Designing a minibinder against a toprim domain-containing protein

Target, a toprim domain-containing protein from the Terrabacteria group, or possibly one domain of it: SDKKVRRYSMPAQGFAVLGKLDEASRAFVVGGLADGSSVHQSTGECVIVVVGENNIPKIIAQLQAYHPAVEFISAPDNDEAGLHAAKGSGTRWVVPMQNGDDWNDVFCKFGPEQVHVQLNAIKGFVFNH

Starting binder, 73 residues long: MEEKIKKAVREIVKEYGETDKSVIKELQSLAIAVYELAEPEDKQLVFNLSKGPLLVTIETEGDKLIMKKEPLN

The predicted pose of the binder on its target:
Amino acid sequence: SDKKVRRYSMPAQGFAVLGKLDEASRAFVVGGLADGSSVHQSTGECVIVVVGENNIPKIIAQLQAYHPAVEFISAPDNDEAGLHAAKGSGTRWVVPMQNGDDWNDVFCKFGPEQVHVQLNAIKGFVFNH
Amino acid sequence: MEEKIKKAVREIVKEYGETDKSVIKELQSLAIAVYELAEPEDKQLVFNLSKGPLLVTIETEGDKLIMKKEPLN
Repeated sequence: SDKKVRRYSMPAQGFAVLGKLDEASRAFVVGGLADGSSVHQSTGECVIVVVGENNIPKIIAQLQAYHPAVEFISAPDNDEAGLHAAKGSGTRWVVPMQNGDDWNDVFCKFGPEQVHVQLNAIKGFVFNH
Repeated sequence: MEEKIKKAVREIVKEYGETDKSVIKELQSLAIAVYELAEPEDKQLVFNLSKGPLLVTIETEGDKLIMKKEPLN
């Protein structure tokens, strides 16, 4: 019953790095710990977990300044807030196929193979070489 | 282990001037999740505090919690 109040009172920005950002050519940026774990477990790729999707653009800008060779890809929930954050980031982006899903939903419903597929197939985010 | 992480996070953020209880609670939750979910070599997180970003590394030595901190510029 307190979830609405918690969201409005969240002023600070923290993030976690799952994987090794210094060794990565790219990293997915997600808005929740469960989403980040689902993406990281499914793909093995570096994932940046941001507290709150509205902070994704700010964290990407920070990380780009320190890691200019890394491509950051916004991977928020498939909802209005997530798409807004992705558009505000100025990067390529991908969301789950089904409206309303987050990446943990995809993981729990369909398994890690489908998470991998949706991260790459729908948005064409595949480095061919 | 959760209570040790909560105490350590509280001490770290207060040392850097953060007193907002909701911020502390969210950073504690993030740190606990990183400890539980990340591979041993990946237990790092960044706290964007008012004095600047702080790199926090979570390590264990036996059953002891070691939380290292380093300002980032």

The site centres on a target strand running from Gly14 to Leu18, with nearby helices and loops. The starting binder lays its first strand alongside, with backbone hydrogen bonds from Val46 to target Phe15 and from Asn48 to target Gln13. Its second helix sets Val23 against target Pro11 and Ala12, and Leu30 against target Gly14, Phe15, Leu33 and Val51.

All structures and outcomes here are computed predictions, untested by experiment. Substitutions are always in the binder, and each mutant is made from and compared with the reference, the best design so far.

1. What does Ser29Asn/Thr57Asp do, in the second helix and second strand? Result: Predicted affinity rises sharply. Binder Ser29 only grazes target Leu33, and Asn29, Thr57 and Asp57 have no lasting target contact. The binder shifts, however, bringing its Val23 and Leu27 against target Gln13 and its Pro40 against target Leu18, while giving up some packing on target Ala12, Ala16 and Leu33. The benefit may come from this repositioning, though neither substitution can be credited alone. Both are carried forward in the new reference.

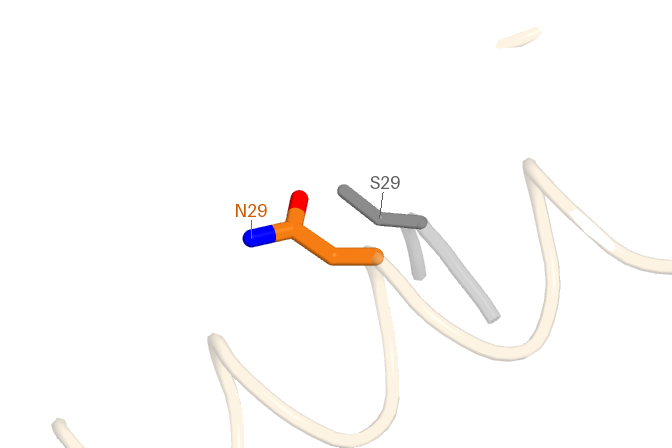
Ser29Asn, with the old side chain gray and the new one orange; target residues, blue in close-ups, are too distant to appear here. Here and below, any dashes link polar atoms that lie close in one sampled model; the text follows the consensus of the predictions, so the two can differ.

2. How does Val13Ala/Glu26Arg/Leu37Val/Glu70Lys fare? Result: Predicted affinity rises. In the binder's third strand, Lys70 forms a salt bridge with target Asp22, where the like-charged Glu70 has no steady contact. Binder Val37 keeps the leucine's packing on target Leu33, binder Arg26 only brushes the target, and position 13 stays out of contact. Elsewhere, binder Gln44 gains contacts with target Lys20 and Leu21, and binder Val34 with target Ala16. The new charge pair is a plausible contributor, but it is not tested alone. All four substitutions join the reference.

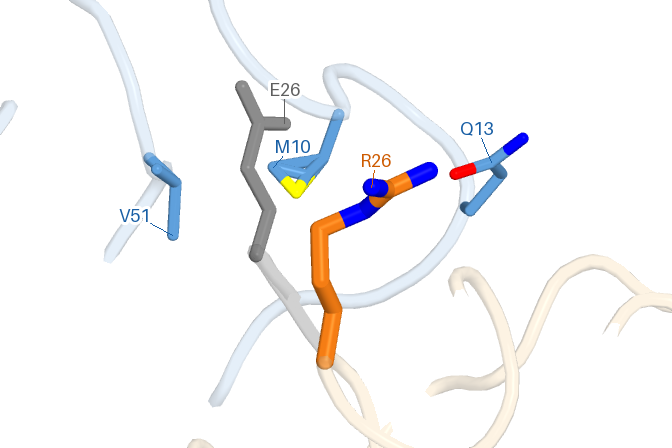
Glu26Arg, shown with target Met10, Gln13 and Val51.

3. What follows from Leu27Lys/Leu30Val/Pro40Lys/Lys43Arg? Result: Predicted affinity falls steeply, and the binder cannot be placed reliably. In the reference, binder Leu27 rests on target Gln13, binder Leu30 on target Gly14 and Phe15, and binder Pro40 on target Leu18 and His40. Binder Lys43 is peripheral. Putting charges at packing positions while shortening the leucine at 30 probably spoils the fit, although the effects cannot be separated.

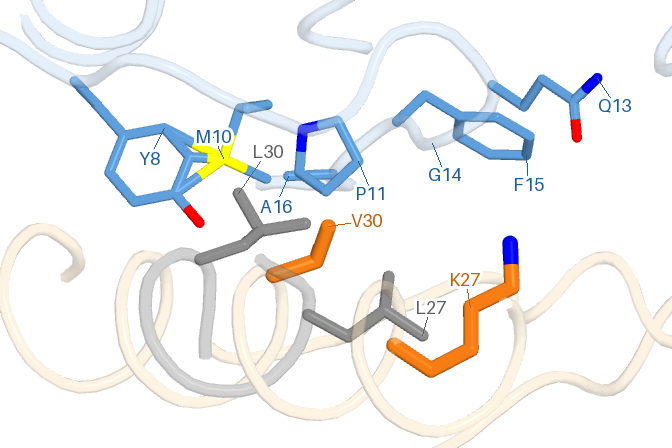
Leu30Val and Leu27Lys, with target residues including Gln13, Gly14 and Phe15.

4. What about Val23Tyr, in the second helix? Result: There is a large fall in predicted affinity. Binder Val23 sits against target Gln13, and the tyrosine mutant has no dependable bound structure. A likely reason is that the aromatic ring needs more room than this position offers.

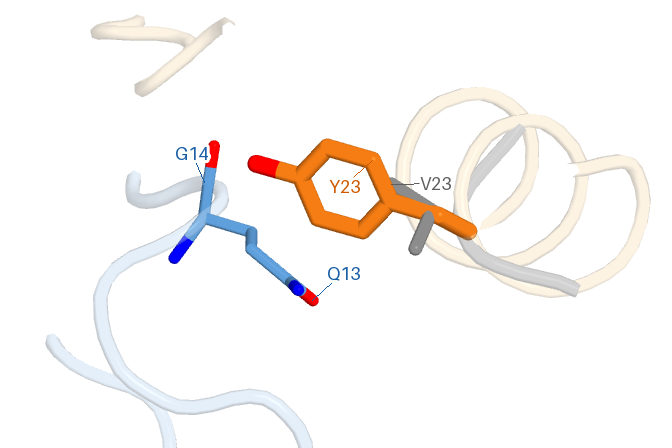
Val23Tyr laid onto the reference pose, with target Gln13 and Gly14.

5. How does Lys14Glu, in the first helix, affect the design? Result: Predicted affinity rises, and this mutant becomes the reference. Neither side chain touches the target consistently, and the only contact change is that binder Asn48 loses packing on target Ala12. The contacts do not explain the gain.

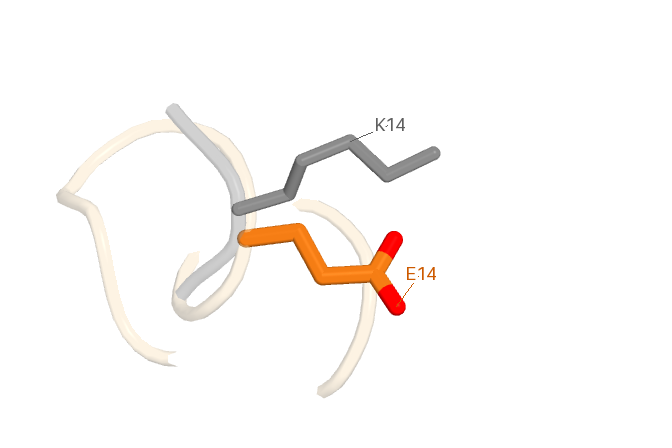
Lys14Glu, with no target residue near enough to be drawn.

6. What happens with Gln44Met/Pro53Gln, in the first and second strands? Result: Predicted affinity falls far below the reference, with no trustworthy pose. Binder Gln44 pairs its backbone with target Val17, lies against target Val17 and Lys20, and hydrogen bonds to target Asp22 and the backbone of target Leu21. Methionine has similar length but lacks the amide for those side-chain bonds. Binder Pro53 normally rests on target Tyr66, so either substitution could be responsible.

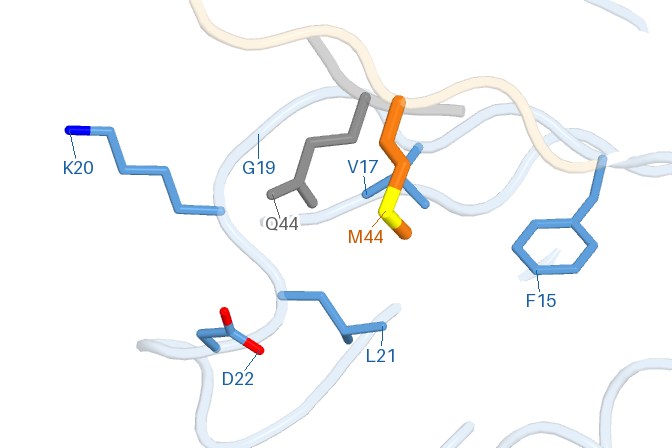
Gln44Met, with target residues including Val17, Lys20, Leu21 and Asp22.

7. What is the effect of Glu18Arg, in the loop between the helices? Result: Predicted affinity falls sharply. Binder Glu18 forms a salt bridge with target Arg6, whereas the new arginine finds no steady partner. Reversing the charge probably turns attraction into repulsion. Some packing on target Ala16, Gly19 and Lys20 also disappears, although binder Leu30 regains contact with target Val51.

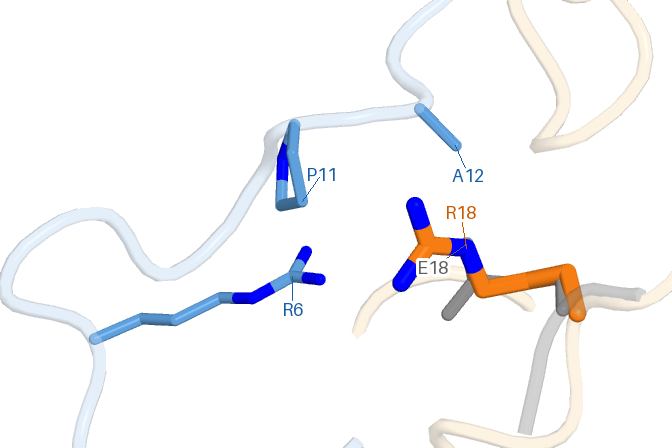
Glu18Arg, with the old binder laid onto the new pose and target Arg6, Pro11 and Ala12 drawn.

8. How does Val23Asn/Arg26Trp/Val37Tyr/Gln44Gly compare? Result: The fall in predicted affinity is large. Binder Asn23 still meets target Gln13, binder Trp26 packs against target Gln13 and Val51, and binder Tyr37 covers target Leu33 and Ala34. Binder Gly44, however, retains only the backbone bond to target Val17, and binder Pro40 leaves target Leu18 and His40. The added aromatic packing apparently cannot offset the losses, though no single substitution can be blamed.

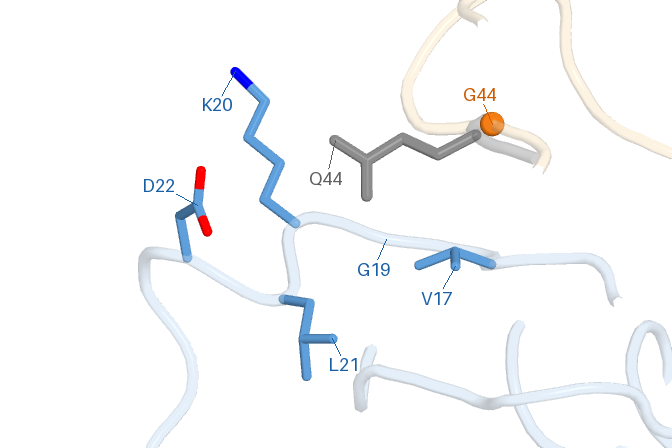
Gln44Gly, shown with target Val17 and Gly19 through Asp22.

9. What does Asn48Glu do in the first strand? Result: Predicted affinity falls by a wide margin. Binder Glu48 keeps the hydrogen bonds to target Gln13 and Gln62 and touches target Gly14. It loses the asparagine's packing on target Tyr8 and its bond to the backbone of target Ala12. An amide can donate a hydrogen bond to a backbone carbonyl while a charged carboxylate cannot, which may account for the loss.

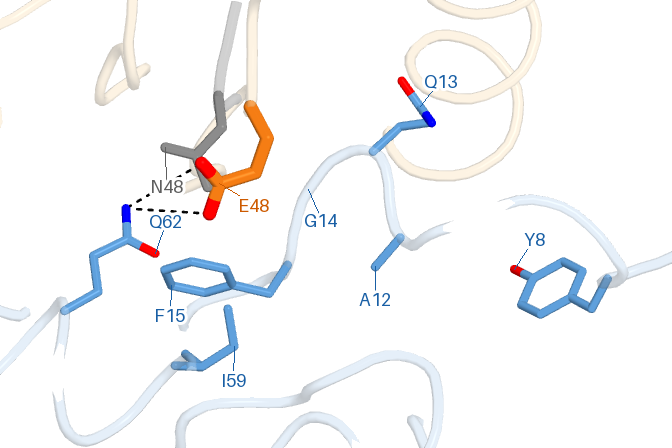
Asn48Glu, with target residues including Tyr8, Ala12, Gln13 and Gln62.

10. Where does Glu18Thr/Arg26Pro/Leu30Met/Leu55Ile leave the design? Result: Predicted affinity falls. Binder Thr18 lacks the salt bridge to target Arg6, and binder Ile55 lacks the leucine's contact with target Asp22. Binder Met30 keeps target Phe15 but trades target Gly14 for Val51, while position 26 moves from target Met10 to Gln13. The missing charge pair may matter, as may placing proline in a helix, but their shares are unknown.

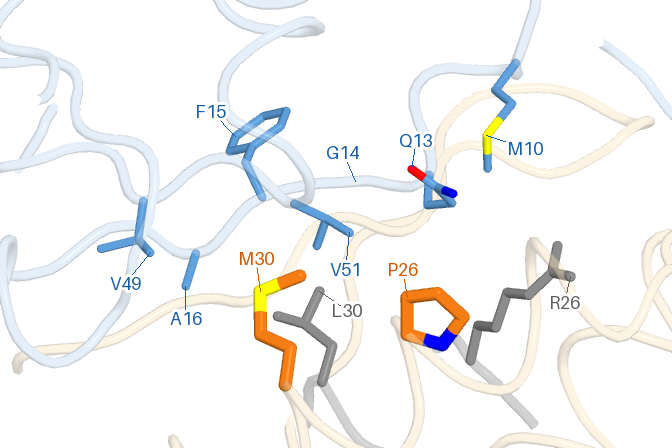
Leu30Met and Arg26Pro, with target residues including Met10, Gln13, Phe15 and Val51.

11. What comes of the loop substitutions Asp20Glu/Glu39Asn? Result: Predicted affinity falls heavily, and the binder's placement becomes uncertain. In the reference, binder Asp20 only skims target Arg6, and binder Glu39 hardly reaches target Ser37 and Gln41. One substitution lengthens an acid and the other removes a charge, but such faint contacts do not explain so large an effect.

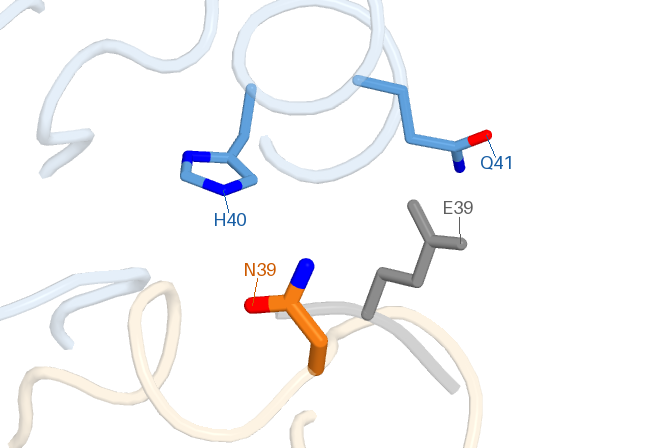
Glu39Asn laid onto the reference pose, with target His40 and Gln41.

12. How does the design respond to Asn48Asp? Result: Predicted affinity falls steeply, and no reliable complex emerges. Aspartate is nearly the same size as asparagine, so extra length is unlikely to be the whole problem with Asn48Glu. Both acids add a negative charge and remove a hydrogen bond donor, suggesting that the surroundings of target Ala12 and Gln62 favor a neutral amide.

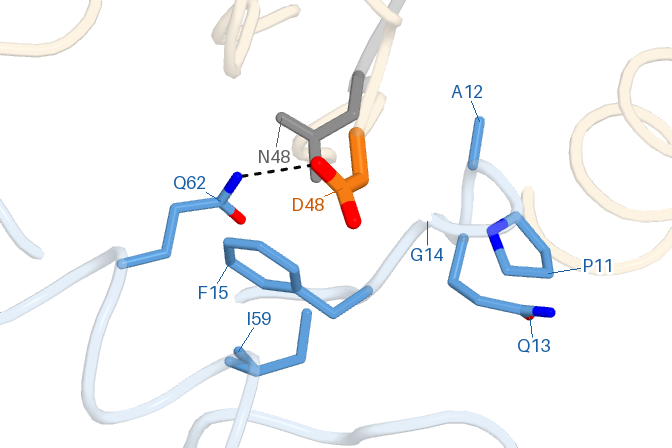
Asn48Asp, with target residues including Ala12, Gln13 and Gln62.

13. What does Arg26Leu/Glu39Gln/Asn48Ile/Leu55Tyr bring? Result: It brings a large fall in predicted affinity and no convincing pose. Isoleucine at binder position 48 is uncharged, but it cannot supply the asparagine's side-chain hydrogen bonds either. That is only one possible cause, since the mutant also replaces binder Arg26, which lies on target Met10, and binder Leu55, which lies on target Asp22.

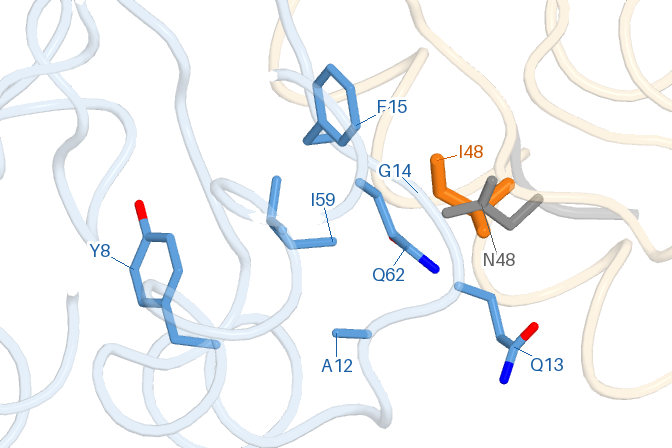
Asn48Ile, with target residues including Tyr8, Ala12, Gln13 and Gln62.

14. What happens with the pair Asn48Glu/Pro53Gly? Result: Predicted affinity falls greatly, leaving the bound arrangement unresolved. Asn48Glu is already costly alone. Glycine also removes the proline ring that meets target Tyr66 and may loosen the binder's second strand, but its own cost is not established.

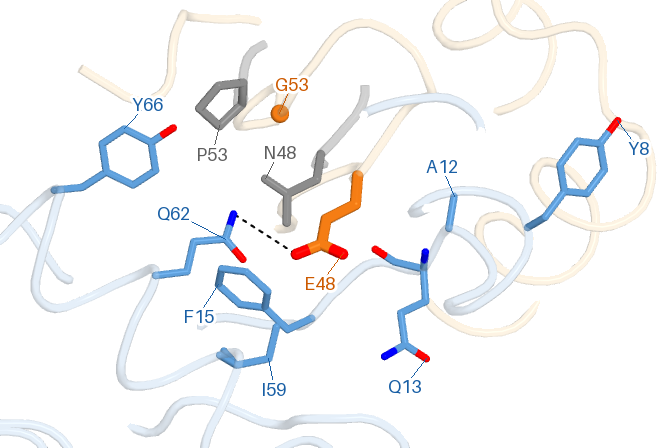
Asn48Glu and Pro53Gly, with target residues including Ala12, Gln13, Gln62 and Tyr66.

15. How does Gln44Thr fare in the first strand? Result: Predicted affinity falls sharply. Binder Thr44 preserves the backbone bond to target Val17 but loses the glutamine's contacts with target Lys20, Leu21 and Asp22. The binder shifts, and its Pro40 and Leu55 lose their packing. Threonine generally suits strands, so the likely problem is its short reach. A need for both length and hydrogen bonding would also fit the mutants carrying methionine or glycine here.

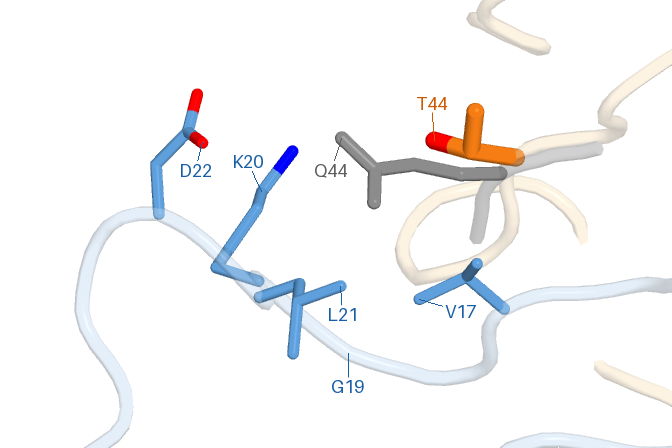
Gln44Thr, shown with target Val17 and Gly19 through Asp22.

16. What is the outcome of Leu30Gln/Phe47Ile/Pro53Thr/Asn73Asp? Result: Predicted affinity falls a long way, and no pose can be trusted. Binder position 30 becomes polar where leucine covers target Gly14 and Phe15, plausibly a poor match for that nonpolar surface. Binder Pro53 and Asn73 both contact target Tyr66 in the reference, so replacing them may contribute too. Binder Phe47 only grazes target Gln13.

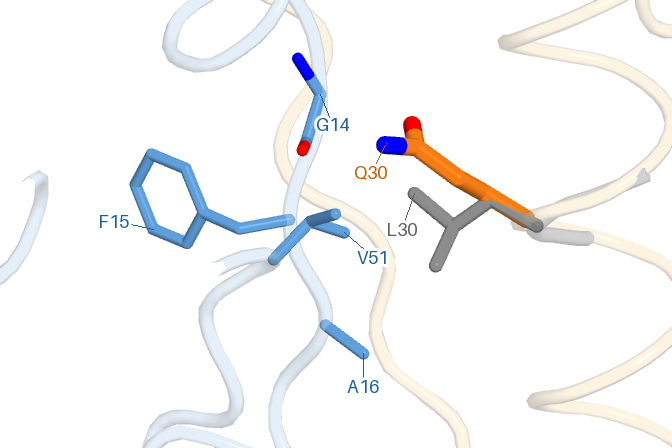
Leu30Gln laid onto the reference pose, with target Gly14, Phe15, Ala16 and Val51.

17. What does Asp42Glu/Gln44Tyr/Phe47His/Leu55Asn do? Result: Predicted affinity falls steeply, with no well-defined complex. In the reference, binder Asp42 bonds through its backbone to target Gly19 and joins binder Gln44 and Leu55 in holding the target loop from Gly19 to Asp22. A rigid, bulky tyrosine probably cannot reproduce the glutamine's hydrogen bonds, but the accompanying substitutions leave the cause open.

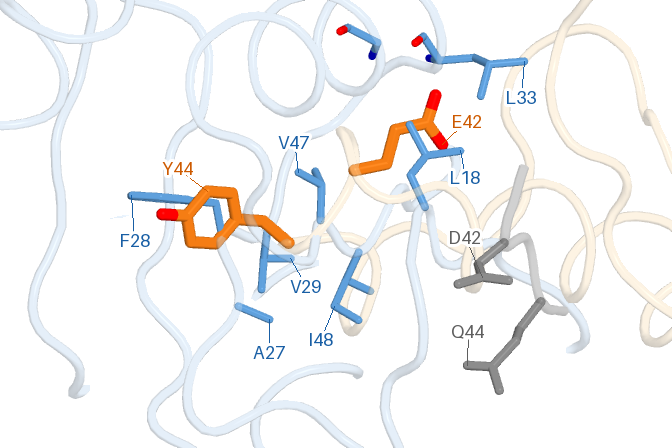
Gln44Tyr and Asp42Glu laid onto the reference pose, with target residues including Leu18, Phe28, Leu33 and Ser37.

The best design overall is mutant 5, with predicted affinity far above the start. It carries Val13Ala/Lys14Glu/Glu26Arg/Ser29Asn/Leu37Val/Thr57Asp/Glu70Lys, and its interface is modelled with confidence.

Final sequence: MEEKIKKAVREIAEEYGETDKSVIKRLQNLAIAVYEVAEPEDKQLVFNLSKGPLLVDIETEGDKLIMKKKPLN

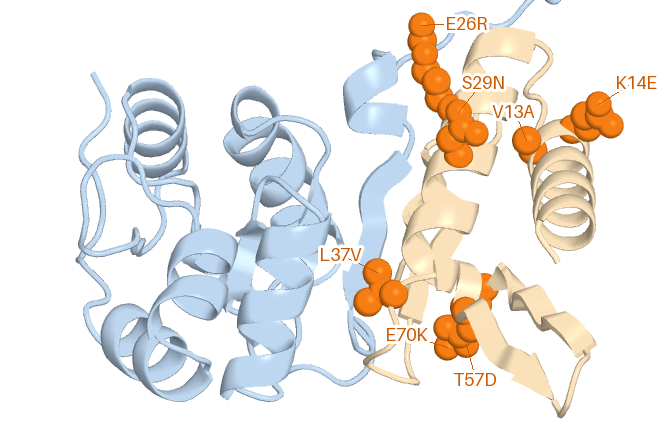
The whole final complex, with the target pale blue, the binder pale orange and side chains that differ from the start as orange spheres.

What does this target want from a binder? The predictions favor backbone pairing from binder positions 42, 44, 46 and 48 to target Gly19, Val17, Phe15 and Gln13, respectively. Along this stretch they favor neutral amides at 44 and 48: a glutamine long enough to bond with target Leu21 and Asp22, and an asparagine that bonds with target Ala12 and Gln62. Single substitutions support both preferences.

Around that strand, the predictions favor complementary charges, with binder Glu18 facing target Arg6 and, less certainly, binder Lys70 facing target Asp22. A compact valine suits binder position 23. Nonpolar packing by binder Leu30 on target Phe15, binder Pro40 on target Leu18 and binder Pro53 on target Tyr66 also appears worth keeping, though that evidence comes from combined substitutions. The clearest things to avoid are an acid at binder position 48, a short side chain at 44, a positive charge at 18 and a bulky ring at 23.